The target is a PemK-like protein.

Target sequence: MNSMTLMRRFILRDNSSLVGTIKSSRMPYYDVSTSSIKFKARPVLILKAENESGFSDFTVLPISSISKKKNIDPKFDVEVPKNMYPLLQLTKDECYIRCGKFMTIHQNDLGIPEISNLKDSYPDLWEHIISLAKEYISDVK

Starting antibody Fv, numbered sequentially along each chain (H: heavy, L: light, target residues unprefixed): VH: QVQLQESGPGLVKPSQTLSLTCSFSGFSLSTSGEAIGWIRQPSGKGLEWLAHIWGSDDKDYNPSLKSRLTISKDTSKNQVSLKITSVTAADTAVYFCARNGGGLSHFNSWGQGTLVTVSS VL: DIQMTQSTSSLSASVGDRVTITCRASQSVDYKLNWYQQKPGKAVKLLIYWADILASGVPSRFSGSGSGTDYTLTISSLQQEDFATYFCQQNLGLPWTFGQGTKLEIK

Predicted complex (target, then binder):
């Protein structure tokens, strides 16, 4: 087997190494103007891999700029301004990690390169996000 | 604004080393989600991916050409270099550099290309 | 290697036509499929990535569709500036590979 098959970065990675990274994801949205499902690329923070190796689904939190301030959850939306968190490599100045908006994403809908590694670059932020995500789930009754 | 510009020798003799430079602006190649790749196109033919260099300094090469290719970067000059050793007429092509950015692995910005002719 | 085939090498059409260009991969590429536009003397331009996501600044008359091995680029109402060569490309596996191209010519 030549090294190229084994060097498919996305397929051959240890899935646990992706936890705490930010990647682009292919996400559906309903386009009202065409009355159809369309897709866009959005950054996500990976919280969990469903399988340690091979093809996997991932539990993620979306990262979004929230255009209307009233839609910001003051507890579960964590602001990550570009000037305070430059190593996240986010393109917009005012982004939020939405700790109450858990999603499951199939591996095919994740970008191959990582955008950044939040867990390694900002371990205190990582612990804060995990704490809020766990708290959000504990409120589901 | 992202800009990429290729430069090369125009004419190279067979058996020599072809050296190409990609000069870029509008992004930094020091971050993990960014890369520069090289693609070539012989006259009237399709596109062939040659090599990549990532902000992490990880490199990928087309295995059909790997023994002849070297890619490197100089982040202080915002430049990426590609060398192709032992060239033949089959290496005559327009050479493009292109950016993979935003944590994505498609080529979202391209240079205009530079023609290299291998002729004695 | 994953081989990309564009079965039509050239296509004639008129301004206002709906145009469809197809691309087939030798194995599933899991939406890792991109479309590019090439005009003589110009930089190559990304149109569509991830099979169906429109690149920034690309007119909405361009769209992508498909899954698995079969992918399509559609131009809903052809404009004068759309006469060009169109390439598909897979970025699932190395080496990244391109289709042979489809040249769109004025009728």
């Amino acid at each position: 087997m030549n090294s190229m098959t084994l060097m498919r970065r996305f397929i051959l990675r240890d899935n646990s190494s992706l936890v705490g990274t930010i990647k682009s994801s292919r996400m559906p949205y309903y386009d009202v103007s065409t009355s159809s499902i369309k897709f866009k690329a959005r950054p996500v923070l990976i919280l969990k891999a469903e399988n340690e190796s091979g093809f996997s689904d991932f539990t993620v939190l979306p990262i979004s700029s929230i255009s209307k301030k009233k839609n910001i959850d003051p507890k579960f939306d964590v602001e990550v301004p570009k000037n305070m968190y430059p190593l996240l490599q986010l393109t917009k100045d005012e982004c939020y990690i939405r700790c109450g908006k858990f999603m499951t994403i199939h591996q095919n809908d994740l970008g191959i390169p990582e955008i950044s590694n939040l867990k390694d670059s900002y371990p205190d932020l990582w612990e804060h996000i995990i704490s809020l995500a766990k708290e959000y789930i504990s409120d589901v009754k | 604004q992202v800009q990429l510009q290729e430069s090369g020798p125009g004419l190279v003799k067979p058996s020599q080393t072809l050296s190409l430079t990609c000069s870029f602006s509008g992004f930094s190649l020091s971050t993990s989600g960014e890369a520069i790749g090289w693609i070539r196109q012989p006259s009237g033919k399709g596109l062939e991916w040659l090599a990549h260099i990532w902000g992490s300094d990880d490199k990928d090469y087309n295995p059909s050409l790997k023994s002849r290719l070297t890619i490197s970067k100089d982040t202080s000059k915002n430049q990426v270099s590609l060398k192709i050793t032992s060239v033949t007429a089959a290496d005559t092509a327009v050479y493009f550099c292109a950016r993979n950015g935003g944590g994505l692995s498609h080529f979202n910005s391209w240079g205009q290309g530079t023609l290299v002719t291998v002729s004695s | 290697d994953i081989q990309m085939t564009q079965s039509t090498s050239s296509l004639s059409a008129s301004v206002g036509d709906r145009v469809t260009i197809t691309c087939r991969a030798s194995q599933s590429v899991d939406y890792k499929l991109n479309w590019y536009q090439q005009k003589p003397g110009k930089a190559v331009k990304l149109l569509i990535y991830w099979a169906d996501i429109l690149a920034s600044g690309v007119p909405s008359r361009f769209s992508g569709s498909g899954s698995g091995t079969d992918y399509t680029l559609t131009i809903s109402s052809l404009q004068q500036e759309d006469f060009a060569t169109y390439f598909c490309q897979q970025n699932l596996g190395l080496p990244w590979t391109f289709g042979q191209g489809t040249k769109l010519e004025i009728k």

All structures and effects on binding here are a prediction model's presumably reasonable guesses, and none has been measured.

The first step changes H:Trp54, which rests on the target's Pro113, to Tyr, and L:Tyr31, which lies against Arg26, to Asp. What is the expected binding outcome? Probably unchanged binding, so the starting design remains the parent, the best so far and the basis for the next step. L:Asp31 forms a salt bridge with Arg26, but H:Tyr54 finds no steady contact and the pose shifts. Gains and losses may cancel.

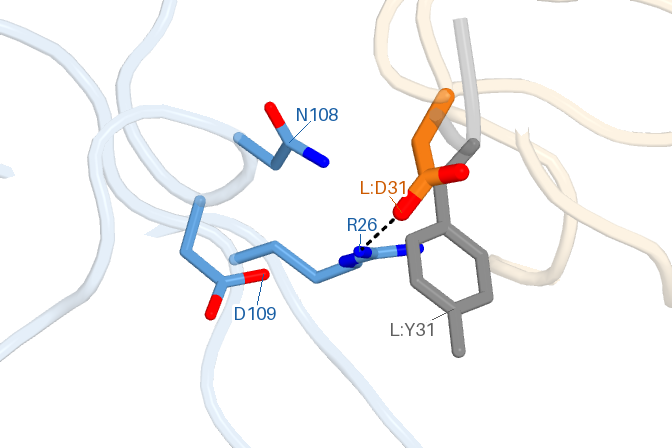
L:Tyr31 to Asp beside Arg26, Asn108 and Asp109, with the old side chain gray, the new one orange and target residues blue. These views use one predicted model apiece and draw its polar contacts as dashes; only those that persist from model to model count as bonds in the text.

H:Thr31 touches Gln89, and L:Ile53 sits against Phe39, Lys40 and Ala41. Verdict on H:Thr31 to Leu with L:Ile53 to Met? Strongly detrimental, as predicted here, and both are dropped. The antibody can no longer be placed reliably. Flexible Met may fit less well than branched Ile, but either mutation could be responsible.

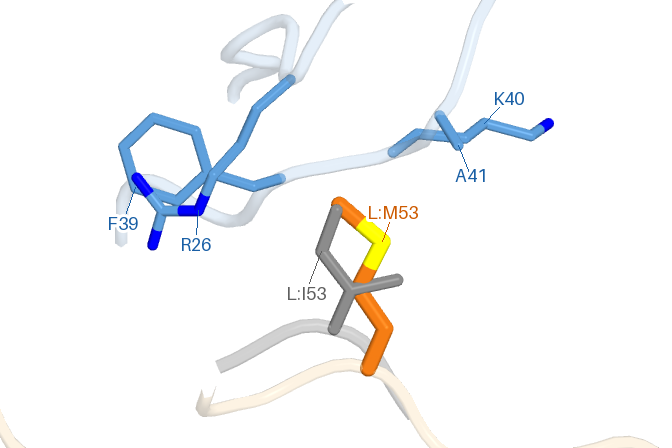
L:Ile53 to Met beside Arg26, Phe39, Lys40 and Ala41.

H:Leu104 touches Ser24, while L:Trp50 spans Ser24 to Arg26 and Asp109 to Gly111. Is H:Leu104 to Phe with L:Trp50 to Gln a help, a hindrance, or neither? Neither, really, for predicted binding, and the parent stays. In a shifted pose, L:Gln50 only grazes the target, while H:Phe104 covers much of the vacated surface. One aromatic ring seems to compensate for the other.

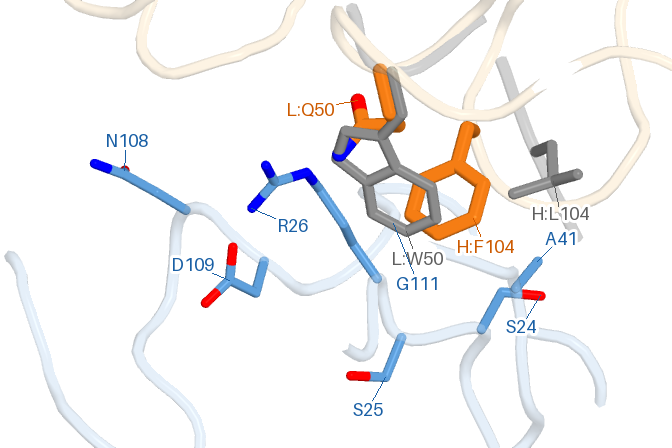
L:Trp50 to Gln and H:Leu104 to Phe near Ser24, Ser25, Arg26 and Gly111.

H:Ser32 hydrogen-bonds to the Ile115 backbone, and L:Asp30 rests on Asn108. Does H:Ser32 to Lys with L:Asp30 to His make a stronger binder than the parent, or a weaker one? A stronger one is predicted, and both mutations carry forward. H:Lys32 lies along Glu114, and L:His30 adds a hydrogen bond to Asn108. Nearby, H:Gly33 and L:Lys32 gain hydrogen bonds to the backbones of Glu114 and Leu110, respectively. Better polar pairing probably helps, though neither mutation can be credited alone.

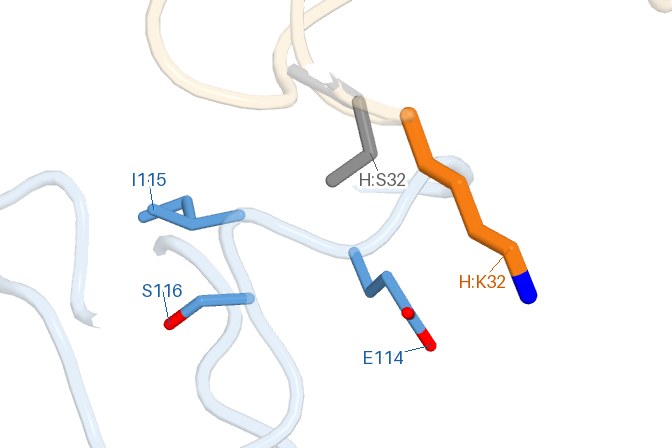
H:Ser32 to Lys beside Glu114, Ile115 and Ser116.

H:Ser105 grazes Pro113, and L:Lys32 bonds to the Leu110 backbone. What is the expected outcome of changing both to Trp? Probably greatly diminished binding, so the parent stays. No dependable pose emerges. Two bulky rings may crowd this target loop, and the lysine's hydrogen-bonding amine is gone.

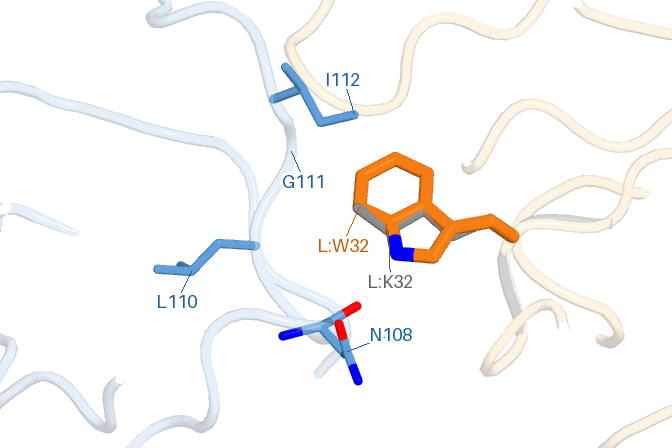
L:Lys32 to Trp, laid onto the parent's pose, near Asn108, Leu110, Gly111 and Ile112.

H:Gly102 hydrogen-bonds through its backbone to Ser24, which H:Leu104 also touches. Verdict on H:Gly102 to Ser with H:Leu104 to Ile? Neutral in the prediction, and neither is kept. H:Ser102 loses the bond and only brushes Ser24 and Ile115, while H:Ile104 still meets Ser24. That hydrogen bond appears dispensable.

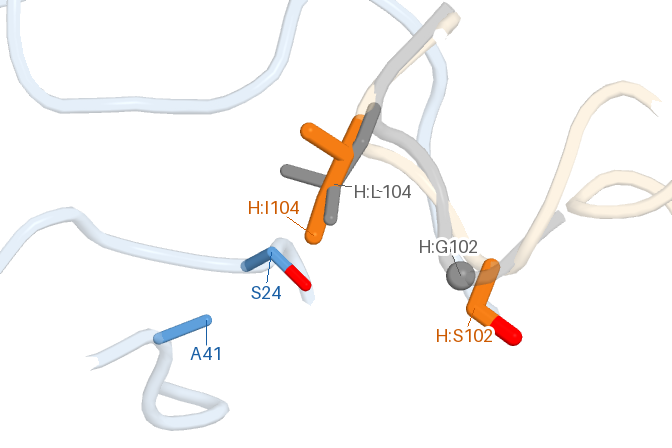
H:Leu104 to Ile and H:Gly102 to Ser near Ser24 and Ala41.

L:Ile53 nestles against Phe39, Lys40 and Ala41. Is L:Ile53 to Gln a help, a hindrance, or neither? A major hindrance to predicted binding, so Ile stays. This mutation alone leaves the antibody without a convincing placement. The patch probably favors a compact, branched hydrophobic side chain over a longer, flexible one, particularly a polar one.

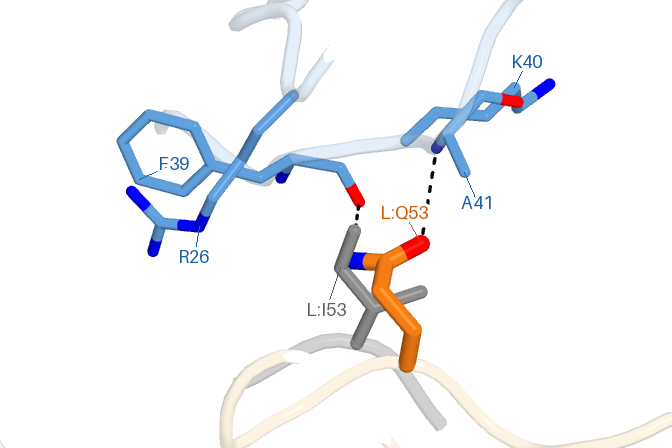
L:Ile53 to Gln beside Arg26, Phe39, Lys40 and Ala41.

H:Lys32 lies along Glu114, and L:Asp52 forms a salt bridge with Arg26. Which better describes H:Lys32 to Tyr with L:Asp52 to Arg: stronger than the parent, or weaker? Much weaker, by prediction, and the pair is discarded. The pose is too uncertain to read contacts from. Repulsion between L:Arg52 and Arg26 is plausible, as is a cost for removing the positive charge near Glu114.

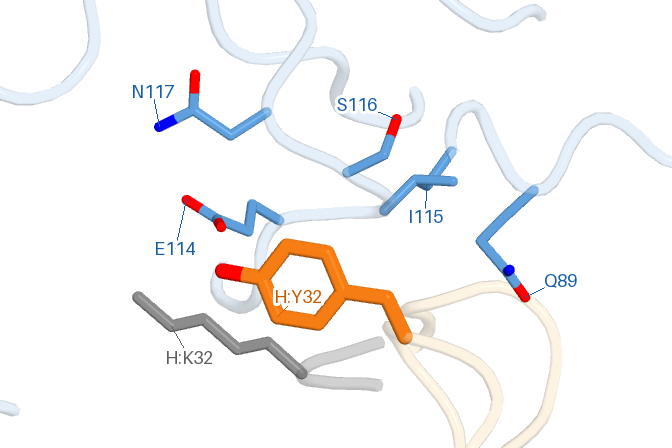
H:Lys32 to Tyr, laid onto the parent's pose, near Gln89, Glu114 and Ile115.

H:Gly33 shares a backbone-to-backbone hydrogen bond with Glu114. What is the expected outcome of H:Gly33 to Ser? Probably unchanged binding, and Gly stays. The bond gives way to light contacts with Gln89 and Pro113 to Ile115, which may make up for it.

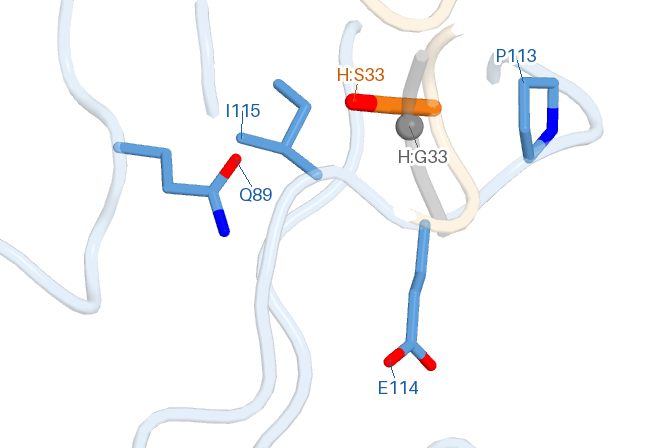
H:Gly33 to Ser near Gln89, Pro113, Glu114 and Ile115.

H:Leu104 meets Ser24, and L:Ile53 covers Phe39 to Ala41. Verdict on H:Leu104 to Thr with L:Ile53 to Glu? Predicted to be severely detrimental, so neither is kept. No trustworthy pose is found. A charge on the hydrophobic patch is the likelier cause, given the result with Gln, though H:Thr104 may contribute.

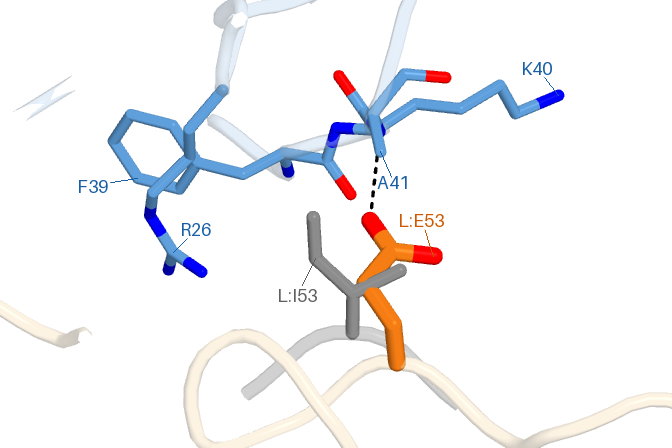
L:Ile53 to Glu beside Arg26, Phe39, Lys40 and Ala41.

H:Asp60, salt-bridged to Arg9 in the starting design, only grazes Thr5 in the parent. Is H:Asp60 to His a help, a hindrance, or neither? A large hindrance to modelled binding, and Asp stays. His makes no steady target contact. Negative charge near Arg9 may matter, but the parent's contacts do not explain so large a drop.

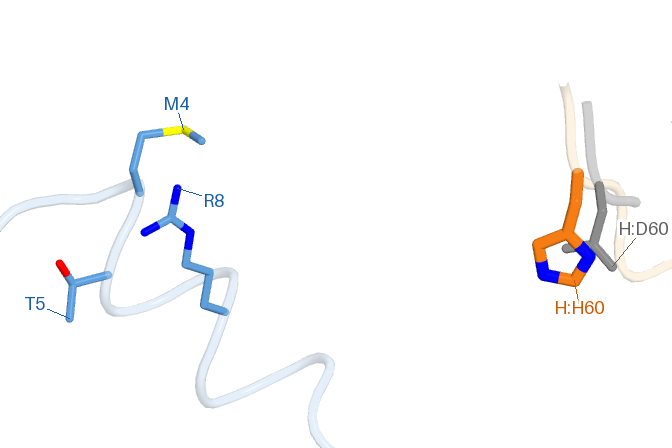
H:Asp60 to His near Met4, Thr5 and Arg8.

H:Lys32 rests against Glu114. Does H:Lys32 to Arg give a stronger binder or a weaker one? Neither; it is expected to bind equivalently, so Lys stays. Arg keeps the contact and adds a salt bridge to Glu114, while L:Ile53 loses touch with Ala41. Either long, positive side chain seems to serve.

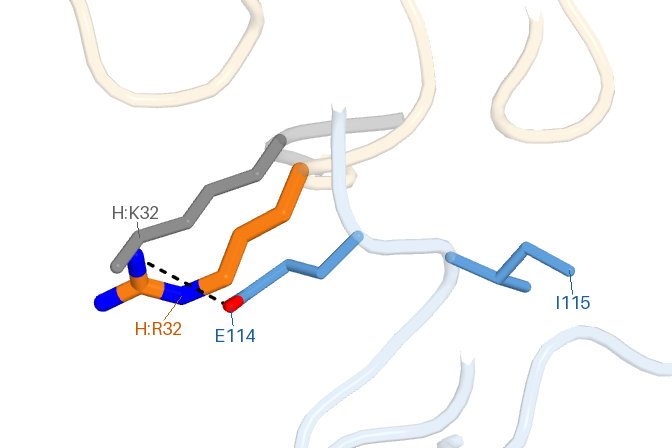
H:Lys32 to Arg beside Glu114 and Ile115.

H:Ser105 only just reaches Pro113. What is the expected outcome of H:Ser105 to Asp? Probably improved binding, and this variant becomes the parent. H:Asp105 settles against Ile112, and L:Trp50 gains a hydrogen bond to the Asn108 backbone, though L:Ile53 loses Ala41. A slightly larger side chain may reach the loop without crowding it; the contacts show no clear role for the charge.

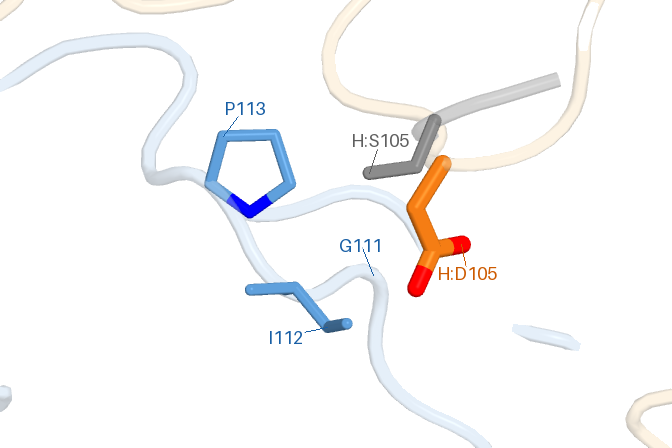
H:Ser105 to Asp beside Gly111, Ile112 and Pro113.

H:Thr31 touches Gln89, and L:Asn91 skims Ile112. Verdict on H:Thr31 to Leu with L:Asn91 to Ser? Computed to be neutral, leaving the parent in place. Both new residues keep the old contacts. Elsewhere, H:Asp105 gains a hydrogen bond to the Ile112 backbone and L:Trp50 loses its bond to Asn108, among other shifts that may balance out.

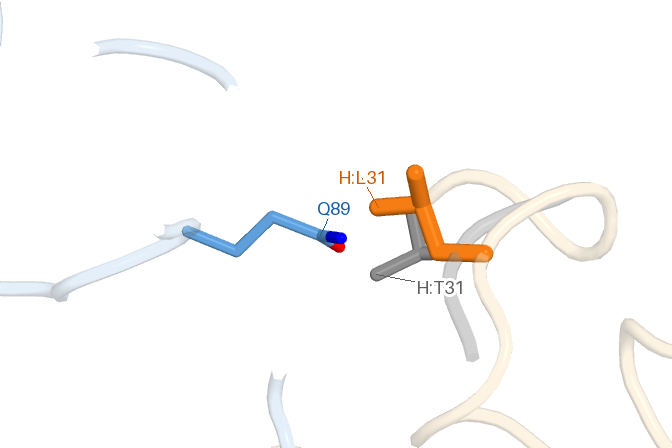
H:Thr31 to Leu beside Gln89.

H:Thr31 still meets Gln89, and L:Tyr31 lies against Arg26. Does H:Thr31 to Leu with L:Tyr31 to His make a stronger binder or a weaker one? A stronger one, by prediction, and both are kept. Each new residue touches the same partner as before, so the contacts do not explain the gain. The previous step's neutral result with H:Leu31 points toward L:His31, but neither mutation is tested alone.

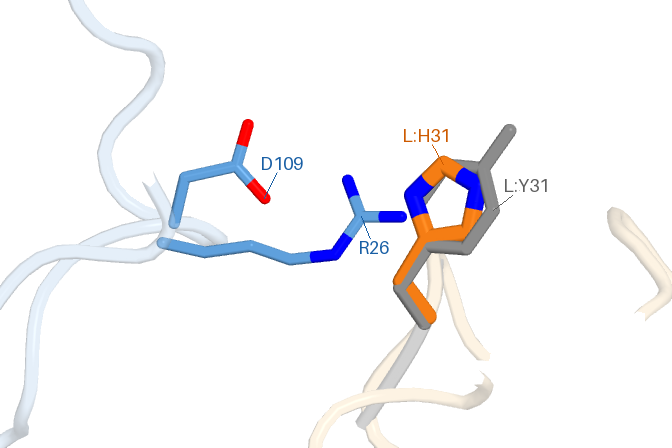
L:Tyr31 to His near Arg26 and Asp109.

This variant is the best overall, with a confidently modelled interface and far better predicted binding than the start. It carries H:Thr31 to Leu, H:Ser32 to Lys, H:Ser105 to Asp, L:Asp30 to His and L:Tyr31 to His.

Final sequence: VH: QVQLQESGPGLVKPSQTLSLTCSFSGFSLSLKGEAIGWIRQPSGKGLEWLAHIWGSDDKDYNPSLKSRLTISKDTSKNQVSLKITSVTAADTAVYFCARNGGGLDHFNSWGQGTLVTVSS VL: DIQMTQSTSSLSASVGDRVTITCRASQSVHHKLNWYQQKPGKAVKLLIYWADILASGVPSRFSGSGSGTDYTLTISSLQQEDFATYFCQQNLGLPWTFGQGTKLEIK

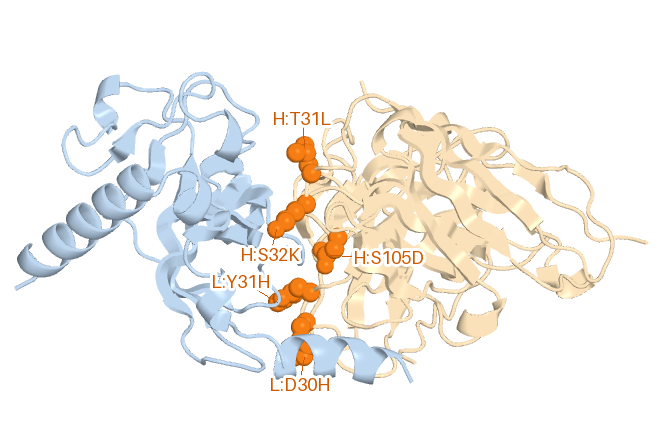
The whole final complex, with the target pale blue, the binder pale orange and side chains that differ from the start as orange spheres.

The predictions favor an interface built around the light chain's second binding loop: an aromatic L:Trp50 between Arg26 and the Asp109 to Gly111 stretch, an acidic L:Asp52 facing Arg26, and a branched, hydrophobic L:Ile53 on Phe39 and Lys40. Along the target's Asn108 to Glu114 loop, they favor a hydrogen-bond donor at L:32, Asp at H:105 against Ile112, and Lys or Arg at H:32 beside Glu114. Asp is also preferred at H:60, where it pairs with Arg9 in the final model. His at L:30 and L:31 and Leu at H:31 belong to favorable pairs, with their individual worth unresolved.

Ser appears tolerated at H:33 and H:102, and Phe at H:104 may stand in for L:Trp50. The clearest things to avoid are polar Gln at L:53 and His at H:60. On the weaker evidence of paired mutations, the predictions also disfavor Met or Glu at L:53, Arg at L:52 together with Tyr at H:32, and bulky rings at both L:32 and H:105.